# Binder variants against a UspA domain-containing protein

The target is a UspA domain-containing protein: MTALFIIDGLPLEDRRAKEALRIAAGIGVWGKVRPTLCFTRAGGQALGQAEDEELRRYIHLLRETAGGLFTRAPEEPDGLLRHTDEAGLAKLINDTDTVLRF

The starting minibinder is: QGFGFTFRQLSEKSSELKFLVEPEDIDLIYRILAQIAKQFEKADPNVEQKLYVTKEGGRYYVVLIETPLPQ

Folding the sequences together gives this model.
């Protein structure tokens, strides 16, 4: 069972996007449904180095539990999020059991 | 403010996922977990998912519990 979280908001600025990460992290720990995440605006370097301790904790849990961490953002040099294009996102949508957008 | 979630393995087939939620987020988080629980119920007919809101110590929680079905 898989769930795709498409996150349009910037987690450092958008409470809804941060809550989506928290929910995804909890589901990943639960271990019954595998979360996969795709950020459409946020880059992985900013998320991994965030001053927000809670956000860093959620990302750490997701690196251990998620099916994949993706971004549409153009640059991802540190490897935290894997870049994907529009076709790649469409494939993620088609391969998942449920899609949630934030 | 919400400070996260807890996971507890209650038995071999029973588990609890519990989110501390702000009152304004209850409906959002409940609907997300309900959608996920619906998909999971299709995968395992020997357990059921229970989803509910509870208030403990002045704080609100959305709780998802996997429970074995009676035999």
């Amino acid at each position: 069972m898989t769930a795709l979280f498409i996150i349009d908001g910037l987690p450092l600025e958008d409470r809804r996007a941060k809550e989506a990460l928290r929910i995804a992290a909890g589901i990943g720990v639960w271990g019954k449904v595998r979360p996969t995440l795709c950020f459409t605006r946020a880059g992985g370097q900013a998320l991994g180095q965030a001053e927000d301790e809670e956000l860093r904790r959620y990302i750490h849990l997701l690196r251990e539990t998620a099916g994949g961490l993706f971004t549409r953002a153009p640059e991802e040099p540190d490897g935290l999020l894997r870049h994907t294009d529009e076709a790649g996102l469409a494939k993620l949508i088609n391969d998942t059991d449920t899609v949630l957008r934030f | 403010q919400g400070f996260g979630f807890t996971f507890r393995q209650l038995s071999e087939k029973s588990s609890e996922l519990k989110f501390l939620v702000e009152p304004e987020d209850i409906d959002l988080i409940y609907r997300i977990l309900a959608q996920i629980a619906k998909q999971f119920e299709k995968a395992d007919p020997n357990v059921e998912q229970k989803l509910y809101v509870t208030k403990e110590g002045g704080r609100y929680y959305v709780v998802l519990i996997e429970t074995p079905l009676p035999q």

All structures and binding outcomes here are predicted rather than measured.

## Round 1: F19Q+F40Y

Built from the starting design, our first template, F19Q+F40Y is predicted to be a far weaker binder. In the template, Phe19 rests against the target's helical Arg22, Ile23 and Gly26, and Phe40 against its Lys32. The variant has no reliable pose to inspect, though polar glutamine may suit that helix poorly.

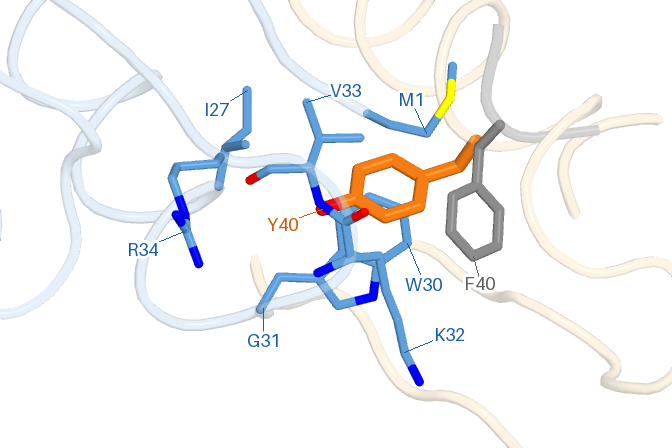
F40Y overlaid on the template's pose, with the old side chain gray, the new one orange and target residues, including Trp30, Lys32 and Val33, blue. Each close-up shows one of several predicted models, with close polar atoms joined by dashes; a bond that most other predictions lack is treated as absent in the text.

## Round 2: F5E+I36K

For F5E+I36K, the predicted verdict is strongly unfavorable. Binder Phe5 normally meets target Ala25, Gly26, Val29 and Leu61, while Ile36 meets target Ile27, Val33 and Leu100. No convincing complex emerges, plausibly because burying charge in these greasy patches is costly.

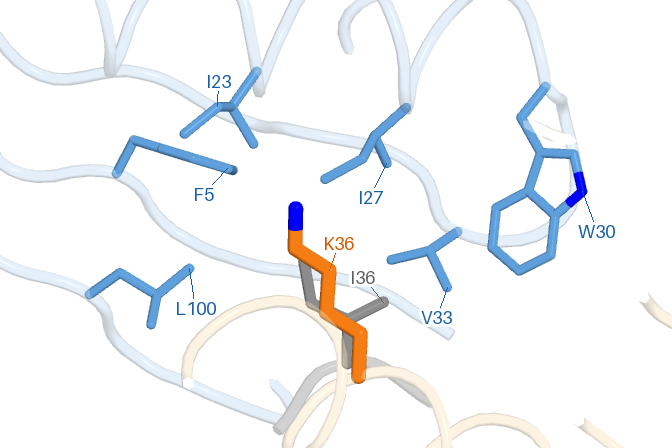
I36K overlaid on the template's pose, near target Ile27, Val33 and Leu100.

## Round 3: F40M+E66L

With F40M+E66L applied, predicted binding goes up. Binder position 40 trades target Lys32 for Met1 and Val33, perhaps because flexible methionine fits nonpolar neighbors well. Leu66 gives up a salt bridge to target Lys32 but lies against it and Trp30. Neither change can be credited alone, and both enter the template.

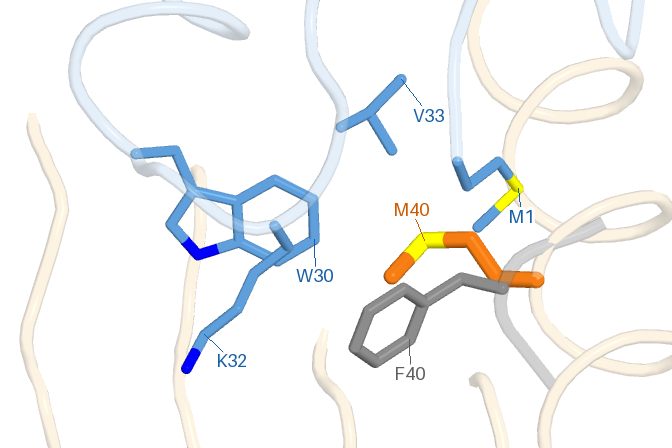
F40M beside target Met1, Trp30, Lys32 and Val33.

## Round 4: F5I+L17R

The F5I+L17R variant is modelled as a much weaker binder than the template. Binder position 5 moves from target Ala25 and Gly26 to Arg22. Arg17 hydrogen-bonds to the target's Gly26 backbone but loses Ile27, and binder Ser15 loses its hydrogen bond to target Trp30. The new polar contact probably cannot repay the disturbed packing.

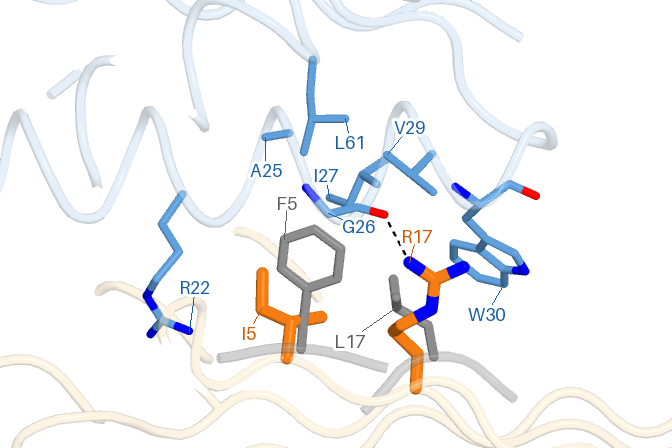
F5I+L17R with target Arg22, Gly26, Ile27 and Trp30.

## Round 5: F3L+L66E

The computed verdict on F3L+L66E is favorable. Binder Leu3 keeps phenylalanine's partners, target Arg57, Tyr58 and Leu61, while Glu66 restores the salt bridge to target Lys32. Binder Phe5 also regains target Val29. Charge pairing, an easier loop fit or both could account for the gain, and the pair is carried forward.

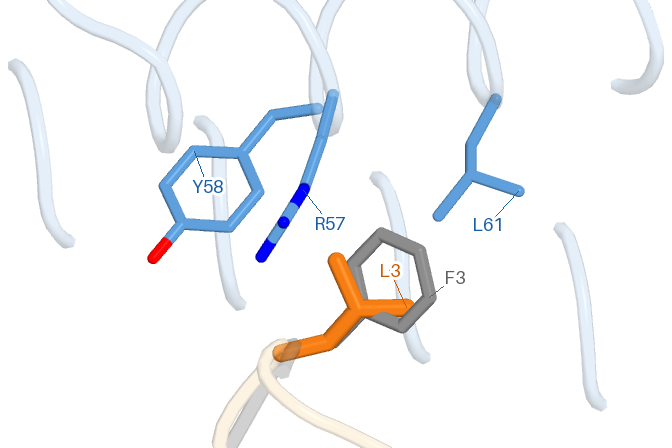
F3L against target Arg57, Tyr58 and Leu61.

## Round 6: I29V

Apply I29V, and binding is expected to rise. The shorter side chain keeps target Ile23 and adds Glu19. Nearby, binder Leu28 reaches target Glu19 and binder Leu33 reaches target Ile27, suggesting that less bulk lets the binder's helix settle closer. Val29 joins the template.

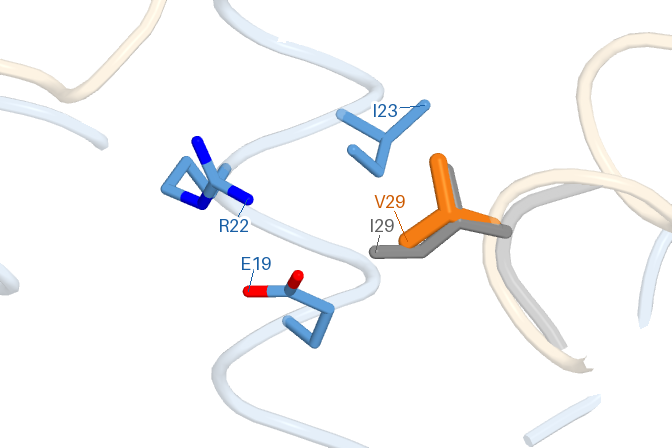
I29V near target Glu19, Arg22 and Ile23.

## Round 7: F7V+I32A

Made from that template, F7V+I32A is the stronger binder in prediction. Binder Phe7 only grazes target Trp30, whereas Val7 nestles against both it and Val29. Ala32 retains target Ile23 but drops the target's Phe5, Leu100 and Phe102. Better strand packing may outweigh that loss, or the smaller helix residue may itself fit better. Both changes are kept.

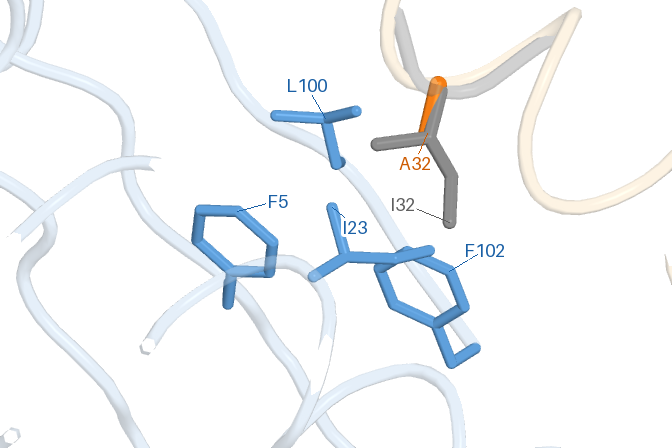
I32A among target Phe5, Ile23, Leu100 and Phe102.

## Round 8: L3M+F19H

For L3M+F19H, the binding prediction is sharply unfavorable. The template's Leu3 lies along target Arg57, Tyr58 and Leu61, and its Phe19 covers target Arg22, Ile23 and Gly26. The variant cannot be placed reliably. As in round 1, a more polar residue at position 19 is a suspect.

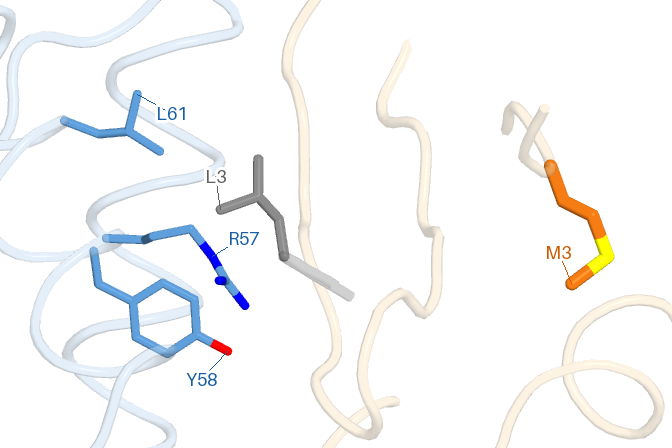
L3M overlaid on the template's pose, by target Arg57, Tyr58 and Leu61.

## Round 9: L3Y+L17W

With L3Y+L17W, modelled binding falls steeply. Binder Tyr3 loses target Tyr58. Trp17 keeps leucine's partners and hydrogen-bonds to the target's Gly26 backbone, but the bond from binder Ser15 to target Trp30 disappears. That echoes round 4, hinting that large residues crowd position 17, although neither round isolates the effect.

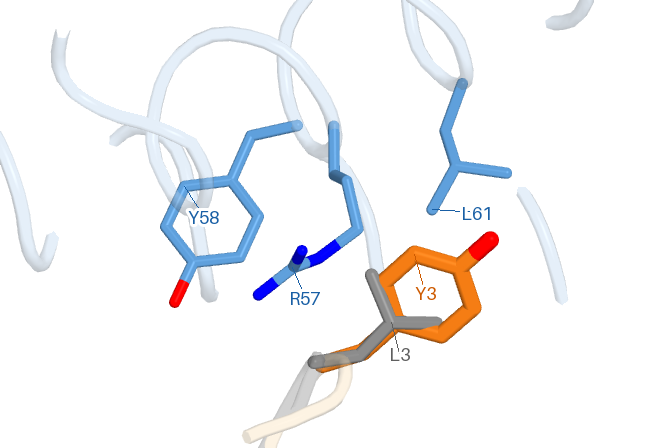
L3Y with target Arg57, Tyr58 and Leu61.

## Round 10: G2Q+L3M

The G2Q+L3M variant is predicted to bind neither more nor less strongly than the template. Binder position 2 stays at the fringe, and Met3 holds target Arg57 and Leu61 while releasing Tyr58. Since methionine is tolerated here, F19H becomes the likelier cause of the drop in round 8.

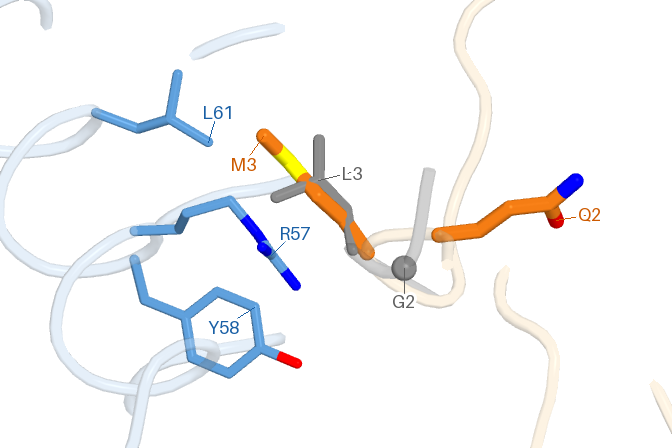
G2Q+L3M near target Arg57, Tyr58 and Leu61.

## Round 11: Q1N+L28I

The predicted verdict on Q1N+L28I is neutral. The binder's first residue loses a faint touch on target Arg57, and Ile28 keeps target Arg16 and Phe102 without Glu19. Those lost contacts appear dispensable, and the template stands.

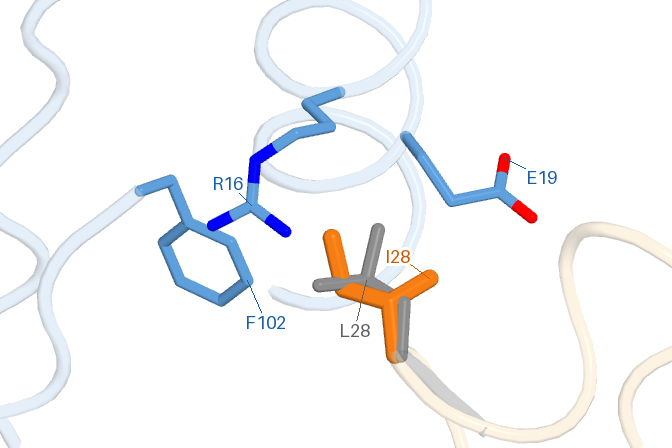
L28I beside target Arg16, Glu19 and Phe102.

## Round 12: L20K+L33F

Introducing L20K+L33F leaves computed binding flat. Binder position 20 hydrogen-bonds to target Arg22 through its backbone, which lysine does as readily as leucine. Phe33 adds target Ile23 to the existing Ile27 contact, with no evident benefit.

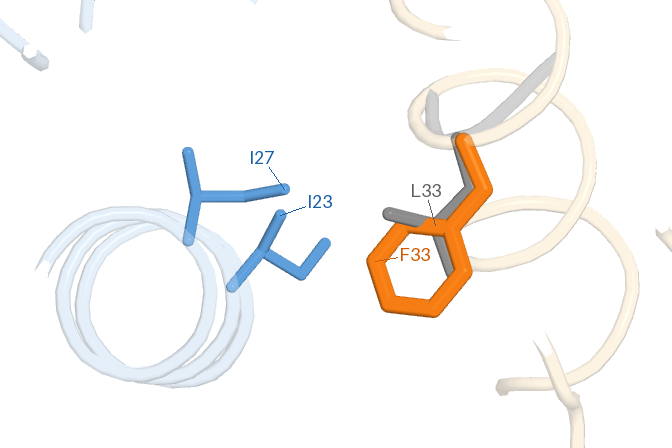
L33F against target Ile23 and Ile27.

## Round 13: G2P

Built on the same template, G2P is its approximate equal in predicted binding. Glycine skims target Glu54, Arg57 and Tyr58, and proline skims only Glu54. Stiffening such a loosely engaged position seems to matter little.

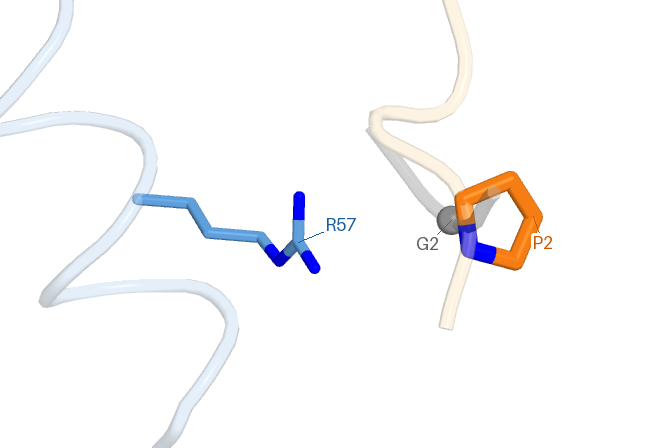
G2P near target Arg57.

## Round 14: L3V

For L3V, the modelled binding verdict is neutral. Valine keeps target Arg57 and Tyr58 but loses Leu61 and the backbone hydrogen bond to Tyr58. Binder Phe5 picks up target Leu61, which may compensate.

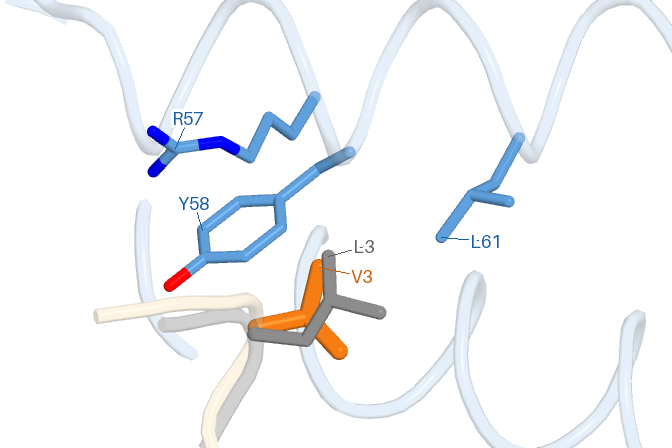
L3V alongside target Arg57, Tyr58 and Leu61.

## Round 15: F19Y+L20F

With F19Y+L20F, binding is expected to hold steady. Binder Tyr19 still covers target Arg22 and Ile23 and hydrogen-bonds to the target backbone at Ile23 and Ile27. Phe20 preserves the backbone bond to target Arg22. Unlike glutamine or histidine, tyrosine retains phenylalanine's six-membered ring, which may be what this site needs.

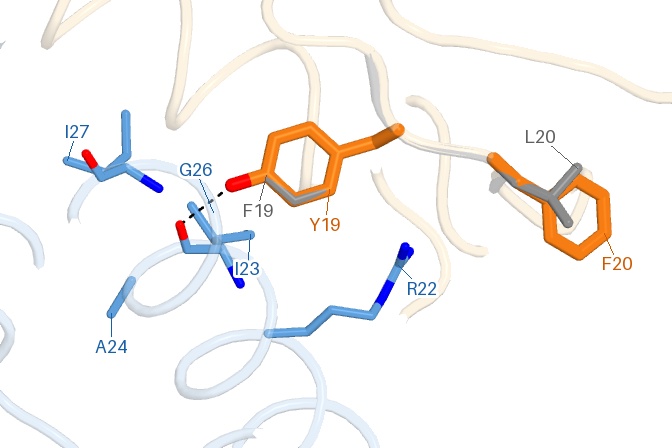
F19Y+L20F with target Arg22, Ile23, Gly26 and Ile27.

## Round 16: E24D+L33V

The E24D+L33V variant is predicted to be far weaker than the template. Binder Asp24 loses glutamate's salt bridge to target Arg15, and Val33 hardly reaches target Ile27. The pose shifts, and binder Leu3 parts from target Tyr58 and Leu61. Both changes preserve chemistry but shorten reach, and either could be responsible.

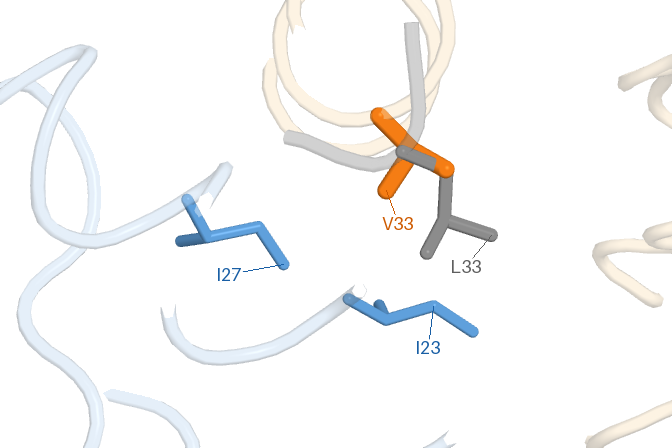
L33V near target Ile23 and Ile27, with the old binder overlaid on the new pose.

## Round 17: L28M

The computed verdict on L28M is neutral. Methionine keeps target Arg16, Glu19 and Phe102 and adds Ala20. Together with round 11, this suggests that binder position 28 accepts several hydrophobic shapes.

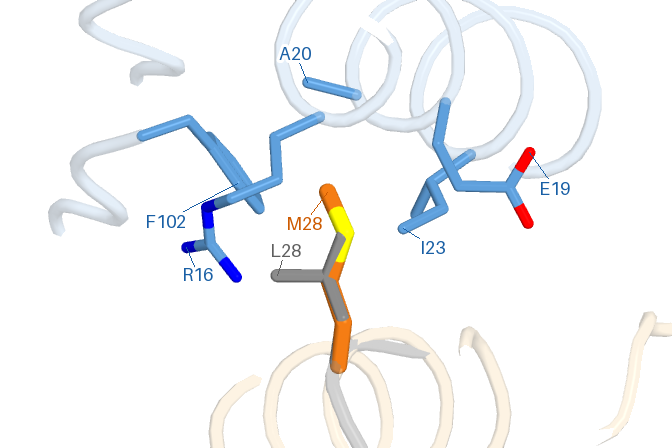
L28M among target Arg16, Glu19, Ala20 and Phe102.

## The design and its target

The best design is the round 7 template, carrying F3L+F7V+I29V+I32A+F40M, and it is predicted to bind far better than the start.

Its sequence is: QGLGFTVRQLSEKSSELKFLVEPEDIDLVYRALAQIAKQMEKADPNVEQKLYVTKEGGRYYVVLIETPLPQ

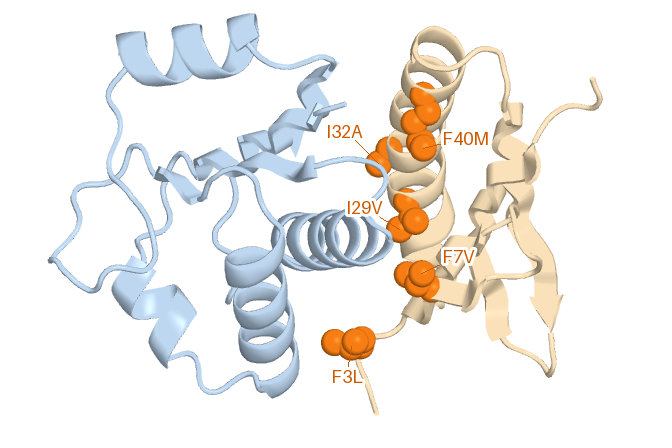
The final complex, with the target pale blue, the binder pale orange and side chains that differ from the start as orange spheres.

The predictions favor a hydrophobic face covering the target helix from Arg22 to Trp30. On the binder's strands, that means Phe5, Val7, Leu17 and phenylalanine or tyrosine at 19. On its helix, they favor compact Val29 and Ala32 beside the larger Leu33, Ile36 and Met40. Of the retained changes, only I29V is tested alone.

Polar contacts border this face in the favored model. Binder Glu24 and Asp25 pair with target Arg15, Glu66 pairs with target Lys32, and Ser15 hydrogen-bonds to target Trp30. The binder's backbone at positions 4 and 20 holds target Arg22. Binder positions 1, 2 and 20 tolerate the substitutions tried, while 3 and 28 accept several nonaromatic hydrophobic residues.

Although the evidence comes from paired changes, the predictions argue against charge at binder positions 5 and 36, bulky residues at 17, glutamine or histidine at 19, and shortening 24 and 33 together.